# Nanobody Recognition of an Hpt Domain

The target is an Hpt domain-containing protein from Desulfocapsaceae.

Target sequence: MATAEWNTGCMAIPKEERIEQIQEYLVEKFHLPREQISEMLPNFIGALVSHMDKLDVAFRSGDLIALGRAGHTMKGALLNLGINDCVDIAFELEQKGKAMDTTTDYSALLGELRERLGGLIR

Starting nanobody, numbered sequentially along the chain: QVQLQESGGGLVQTGGSLRLSCKASGRDFRDYSMAWSRQAPGKQREFVASIQWDNGNTYYSGSVKGRFTVSRDNAKETVYLQMNDLKPEDSAVYYCAAGSYGGPLLSPELADYWGRGTQVTVSS

Every structure and every binding outcome described here is computed; none has been measured.

## Trial 1: S107A

The outcome of S107A for engagement of the target is predicted to be an improvement, and the mutation is carried forward. Position 107 lies in CDR3. In the starting design, S107 offers the target's N80 a hydrogen bond from its backbone, while its side chain makes no listed contact. A107 keeps that backbone bond and adds packing against the target's L79. The neighboring L106 also gains a backbone hydrogen bond to N80. A plausible reason is that a small nonpolar side chain suits the greasy surface at L79 better than a polar hydroxyl does.

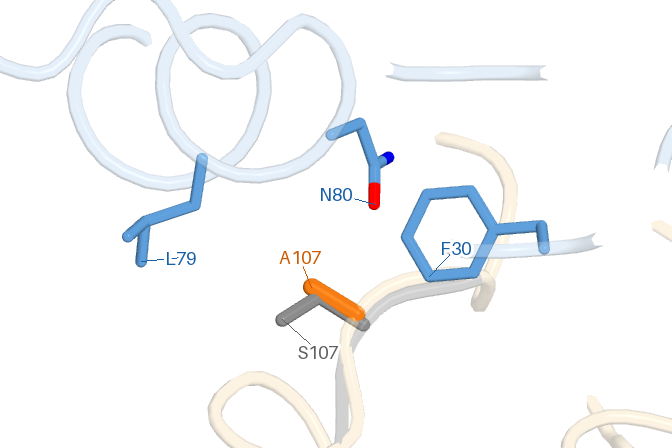
Close-up of S107A, with the old side chain in gray, the new one in orange and the target's F30, L79 and N80 in blue. Dashes in these pictures mark polar contacts in a single prediction; some don't hold up in repeat predictions, and the text doesn't count them.

## Trial 2: Y59F

Introducing Y59F is predicted to lower binding to the target by a large margin, so the running best keeps Y59. This CDR2 residue lies against the target's M40 and F44, and F59 rests on the same two residues. The mutation removes only a hydroxyl, for which no target hydrogen bond is listed in this design. Elsewhere, A107 trades its contact with the target's L79 for one with F30. These contacts do not explain so large a loss.

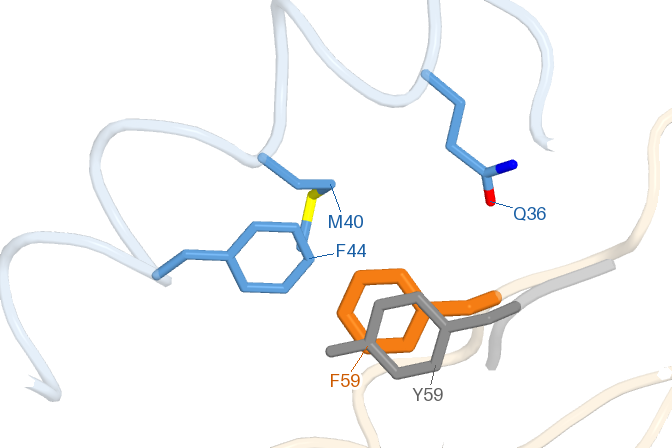
Close-up of Y59F beside the target's Q36, M40 and F44.

## Trial 3: Y101R, A107N and L110F

Annotation for the binder: the combination of Y101R, A107N and L110F is predicted to make it bind the target far worse, and the running best stands. All three positions are in CDR3. Y101 packs against the target's T73 and G76 and hydrogen-bonds to N80; R101 has only marginal contact with H51 and T73. N107 retains the backbone bond to N80 but shifts from L79 to F30, and F110 moves from G76 to L79. New hydrogen bonds from the binder's Q52 and Y59 to the target's N43, and from D112 to H72, do not rescue the prediction. Replacing an aromatic ring with a charged, flexible chain may be part of the cause, though the three mutations cannot be separated.

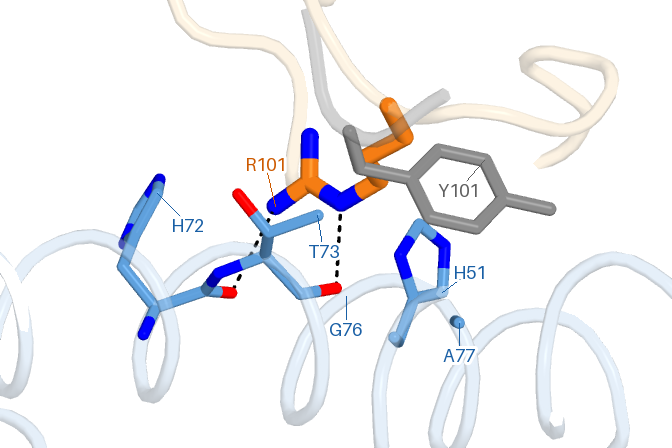
Close-up of Y101R, with the old binder laid onto the new pose and the target's H51, H72, T73, G76 and A77 drawn.

## Trial 4: T58L, Y59W and L110A

For the variant with T58L, Y59W and L110A, binding to the target probably deteriorates, and the running best is unchanged. In CDR2, T58 has only slight contact with the target's Q36, whereas L58 forms a backbone hydrogen bond to it. The similar bond from the binder's Y60 disappears, however. W59 covers Q36 as well as M40 and F44, and in CDR3, A110 still touches G76. The contact list therefore looks no poorer overall, and it does not account for the predicted loss. More contact at position 59 does not by itself bring a better prediction.

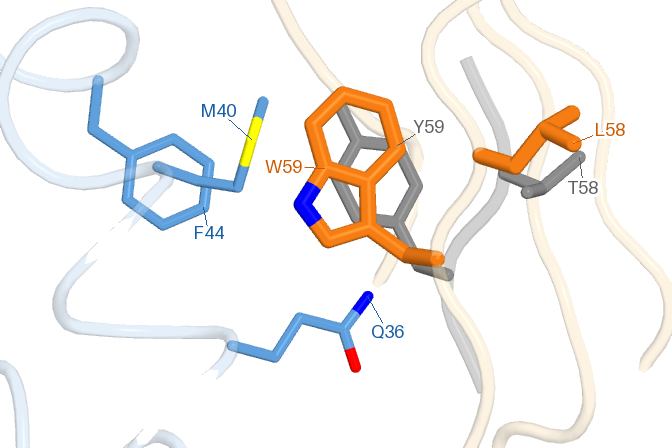
Close-up of Y59W and T58L beside the target's Q36, M40 and F44.

## Trial 5: Y101S, P104M and L106R

Binding with Y101S, P104M and L106R is predicted to worsen greatly, so none of the three is kept. In the running best, these CDR3 residues hold much of the interface: Y101 engages the target's T73, G76 and N80, P104 packs on F44, and L106 sits against F30, F44 and N80. P104 and L106 also make backbone hydrogen bonds to N80. The variant's modelled pose is too uncertain to assign replacement contacts. One likely contributor is L106R, which would bring a positive charge to a largely nonpolar site, but the mutations came together.

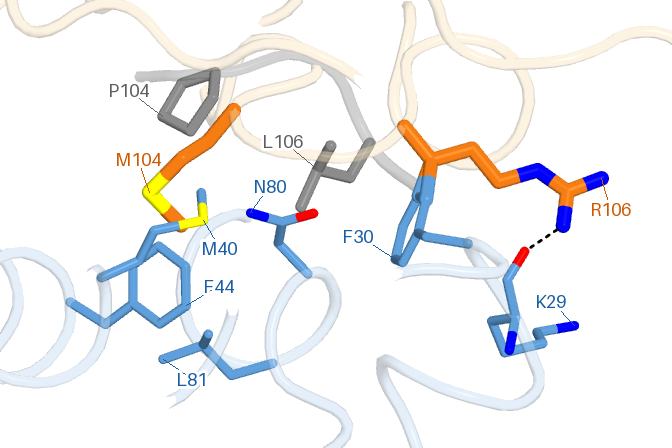
Close-up of L106R and P104M, with the target's K29, F30, M40, F44, N80 and L81 drawn.

## Trial 6: Y59N

Here's the takeaway for Y59N: binding is predicted to deteriorate sharply, and Y59 remains in the running best. Where Y59 packs against the target's M40 and F44, N59 makes only faint contact with Q36 and M40. New packing by the binder's Y101 on A77 and by L110 on N80 does not make up for it, and A107 loses L79. Since this mutation stands alone, the predicted loss belongs to it. Asparagine is small and polar, and probably cannot cover M40 and F44 as a large ring does.

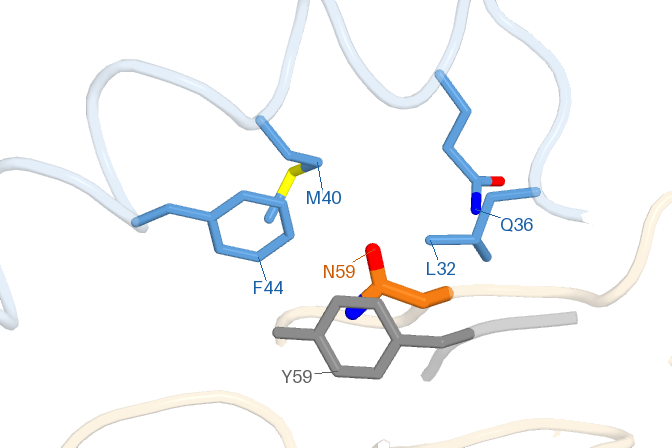
Close-up of Y59N beside the target's L32, Q36, M40 and F44.

## Trial 7: Y101F, L106W and A107I

The outcome of Y101F, L106W and A107I for engagement of the target is predicted to be a large loss, and the running best is retained. All three replacements are hydrophobic, so greasiness alone is not enough in this part of CDR3. Y101F removes the hydroxyl from a residue that hydrogen-bonds to the target's N80, while L106W and A107I add bulk beside F30, F44 and L79. The added size may crowd the contact, but without a dependable modelled pose this remains a guess, and no single mutation can be blamed.

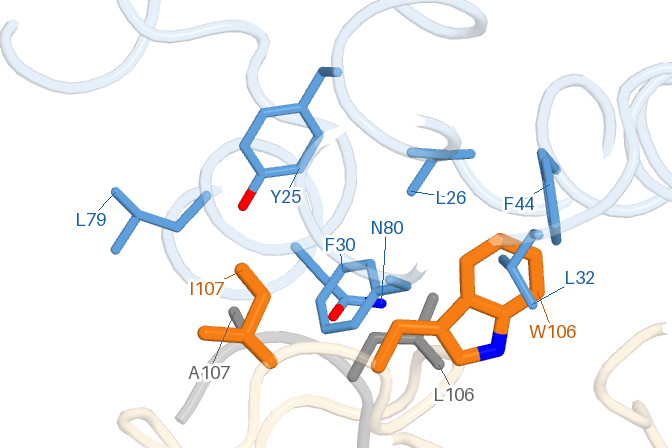
Close-up of L106W and A107I, with the target's Y25, L26, F30, L32, F44, L79 and N80 drawn.

## Trial 8: W53A, G99S and P108A

Introducing W53A, G99S and P108A is predicted to raise binding to the target by a large margin, and all three enter the running best. Yet W53 in CDR2 and G99 in CDR3 have no steady contact with the target, before or after mutation, and P108 in CDR3 only grazes F30, a touch that A108 gives up. The visible gains lie elsewhere: the binder's Q52, N55 and Y59 each form a hydrogen bond to the target's N43, while Y60 loses its backbone bond to Q36. The mutated residues' own contacts do not explain the improvement; an indirect effect on the binding loops is possible.

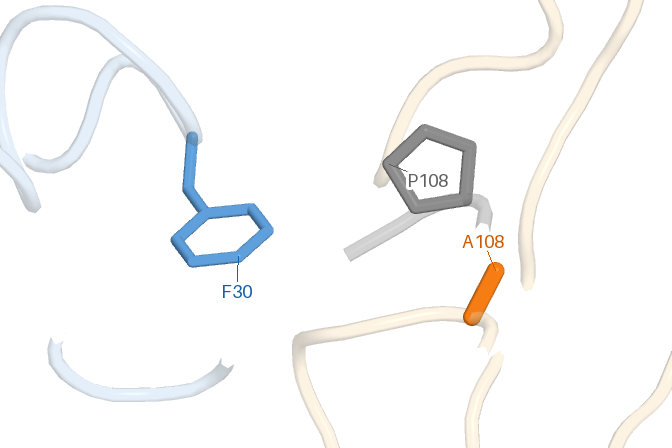
Close-up of P108A beside the target's F30.

## Trial 9: Y59M, Y101L and L110N

Annotation for the binder: Y59M, Y101L and L110N together are predicted to make it bind the target about equally well, and the running best is left as it was. M59 rests on the target's L32, Q36, M40 and F44 but cannot keep the hydrogen bond Y59 makes to N43. L101 touches only H72, giving up Y101's packing on A47, H51, T73 and A77 and its hydrogen bond to the backbone of L48. N110 gives up packing on T73 and A77 but gains hydrogen bonds to N80 and to the backbone of G76. These gains and losses may offset one another, so the result does not show that each mutation is harmless alone.

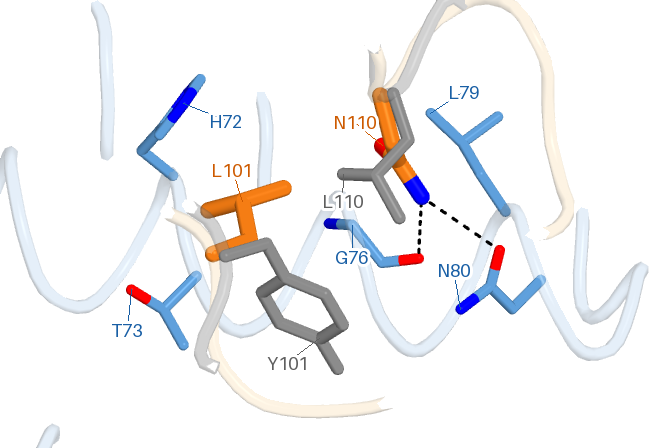
Close-up of Y101L and L110N, with the old binder laid onto the new pose and the target's H72, T73, G76, L79 and N80 drawn.

## Trial 10: Y101W, A107Y and E109Y

For the variant with Y101W, A107Y and E109Y, binding to the target probably deteriorates greatly, and the running best does not change. These CDR3 positions touch neighboring parts of the target: Y101 reaches A47, H51, T73 and A77, A107 packs on L79 and N80, and E109 leans on L79. Each replacement is larger than the residue it displaces, so crowding is a reasonable suspicion. The modelled pose is not reliable enough to confirm it or to single out one mutation.

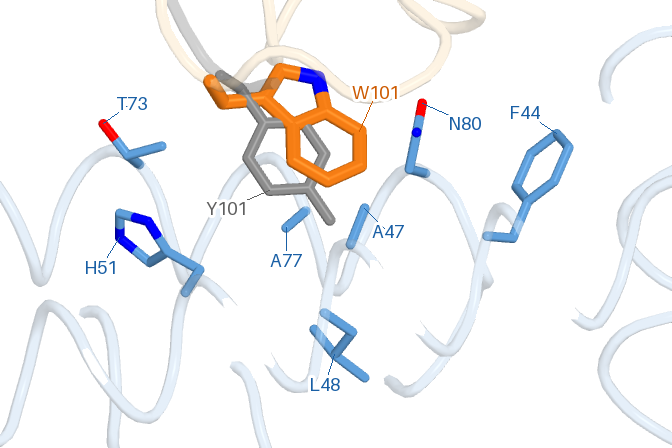
Close-up of Y101W, laid onto the earlier design's pose, with the target's F44, A47, L48, H51, T73, A77 and N80 drawn.

## Trial 11: Q52K, N55L and L106Q

Binding with Q52K, N55L and L106Q is predicted to worsen greatly, and the running best stays in place. In CDR2, Q52 and N55 both hydrogen-bond to the target's N43. In CDR3, L106 packs on F30, F44 and N80. L106Q places a polar side chain where a nonpolar one meets two phenylalanines, a probable contributor to the loss. The new contacts cannot be read with confidence, and the CDR2 mutations may matter too.

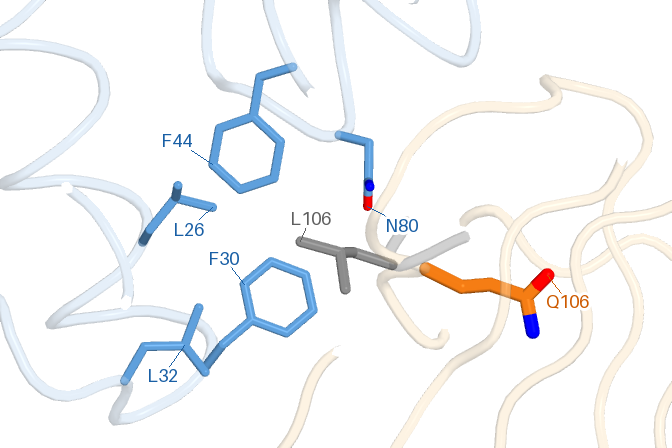
Close-up of L106Q beside the target's L26, F30, L32, F44 and N80.

## Trial 12: Q52N, S100D and L110A

Here's the takeaway for Q52N, S100D and L110A: binding is predicted to improve, and the three mutations join the running best. N52 loses the CDR2 hydrogen bond to the target's N43, and the bonds from N55 and Y59 to N43 vanish as well. In CDR3, D100 gains a hydrogen bond to H72, while A110 exchanges L110's packing on T73, G76 and A77 for contact with L79. Y60 regains its backbone bond to Q36. The acidic D100 may suit H72 better than the uncharged serine, but the improvement belongs to the set.

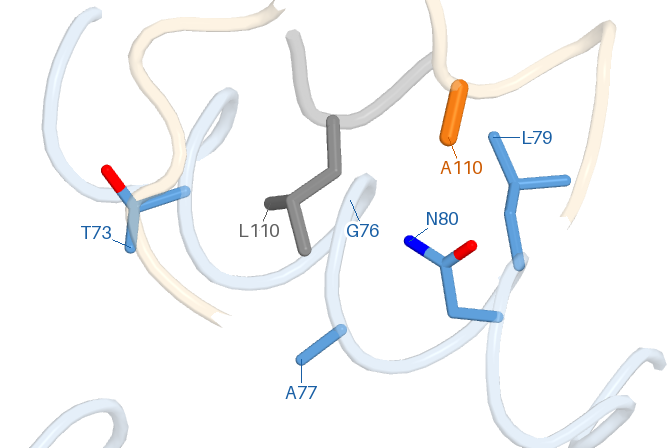
Close-up of L110A beside the target's T73, G76, A77, L79 and N80.

## Trial 13: T58V, Y101G and D112Y

The outcome of T58V, Y101G and D112Y for engagement of the target is predicted to be a large loss, so the running best is kept. V58 touches the target's Q36 as lightly as T58 does. Y101 packs on G76, A77 and N80, whereas G101 manages only weak contact with H51 and T73. Y112 rests on H72 in place of D112's hydrogen bond. D100 also loses its bond to H72, and E109 its salt bridge with K29. Glycine has no side chain to fill the space of a tyrosine, which probably contributes.

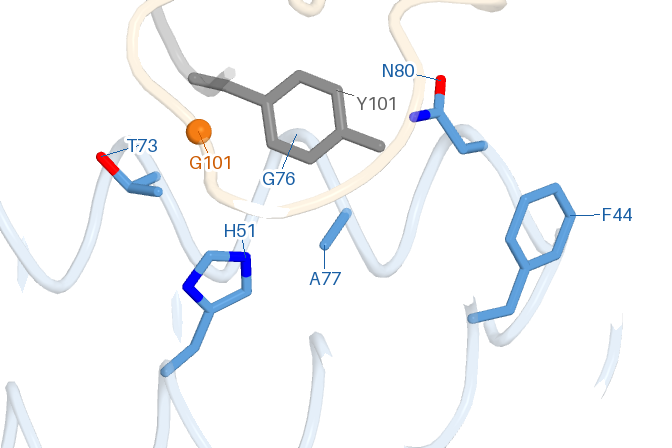
Close-up of Y101G, with the target's F44, H51, T73, G76, A77 and N80 drawn.

## Trial 14: A53W, S99G and A108P

Introducing A53W, S99G and A108P is predicted to lower binding to the target greatly, and the running best keeps A53, S99 and A108. These mutations restore the residues of the starting nanobody. W53 has no steady target contact, G99 loses a faint touch on H72, and P108 regains only a slight one on F30. Such small changes do not explain the result. It does agree with the opposite exchange in Trial 8, again without showing which position matters most.

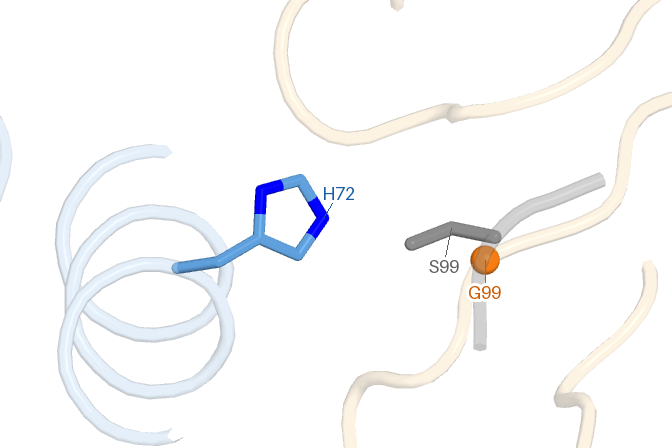
Close-up of S99G beside the target's H72.

## Trial 15: Y59H

Annotation for the binder: Y59H is predicted to make it bind the target about equally well, and the running best retains Y59. Y59 packs on the target's Q36 and M40; H59 keeps only M40, while the binder's Y101 adds contact with T73. Histidine is also a ring, which may be enough to preserve the useful contact here.

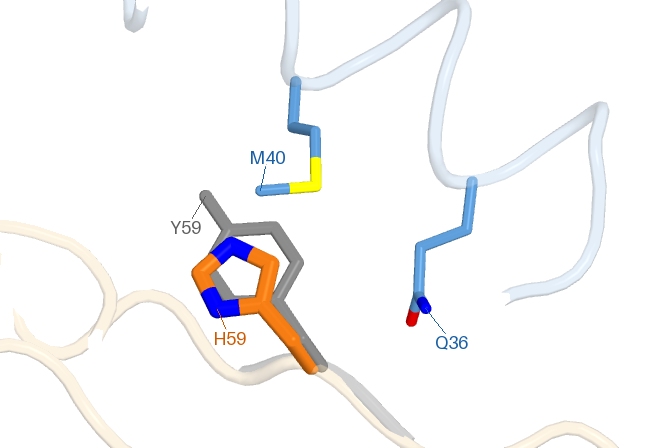
Close-up of Y59H beside the target's Q36 and M40.

## The Resulting Design

The best design is the one reached in Trial 12. It carries Q52N, W53A, G99S, S100D, S107A, P108A and L110A, and is predicted to bind far better than the starting nanobody.

Sequence of the best design: QVQLQESGGGLVQTGGSLRLSCKASGRDFRDYSMAWSRQAPGKQREFVASINADNGNTYYSGSVKGRFTVSRDNAKETVYLQMNDLKPEDSAVYYCAASDYGGPLLAAEAADYWGRGTQVTVSS

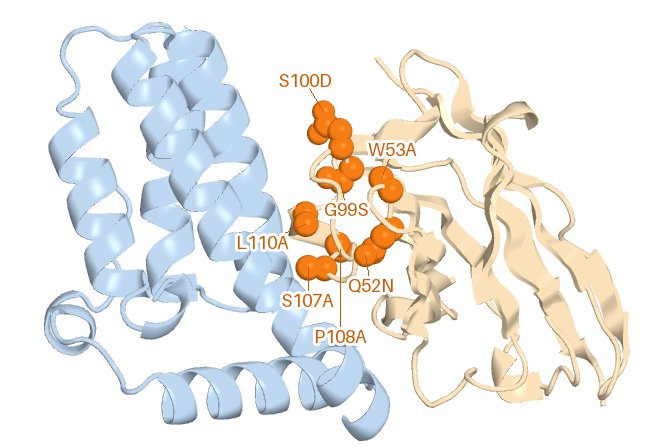
The whole complex, with the target in pale blue, the binder in pale orange and the side chains that differ from the start shown as orange spheres.

## What This Target Wants from a Binder

The predictions favor a nonpolar CDR3 centered on the target's F30, F44, L79 and N80. Leucine is the best choice seen at binder position 106: arginine, glutamine and tryptophan all appear in much weaker variants, though always with other mutations. Position 107 favors a small alanine, the one preference here isolated by a single mutation; asparagine, isoleucine and tyrosine occur only in losing combinations. Backbone hydrogen bonds from P104, L106 and A107 to N80 complete this region.

Tyrosine is the safest choice at position 101. Arginine, serine, phenylalanine, tryptophan and glycine all accompany large predicted losses, while leucine is tolerated in one combination. At position 59, tyrosine serves well over M40, histidine is comparable, and methionine is tolerated alongside other changes. Asparagine and phenylalanine are each strongly disfavored alone, so neither size nor aromaticity gives a complete rule.

Acidic side chains suit the edge of the site, where D100 and D112 hydrogen-bond to H72 and E109 pairs with the positively charged K29. Position 110 depends on its surroundings, since alanine appears in both a weaker and a stronger combination. Hydrogen bonds to N43 seem dispensable, as the best design lacks them. Finally, alanine at 53 and 108 with serine at 99 is favored as a set, a reminder that residues with little direct contact can still matter.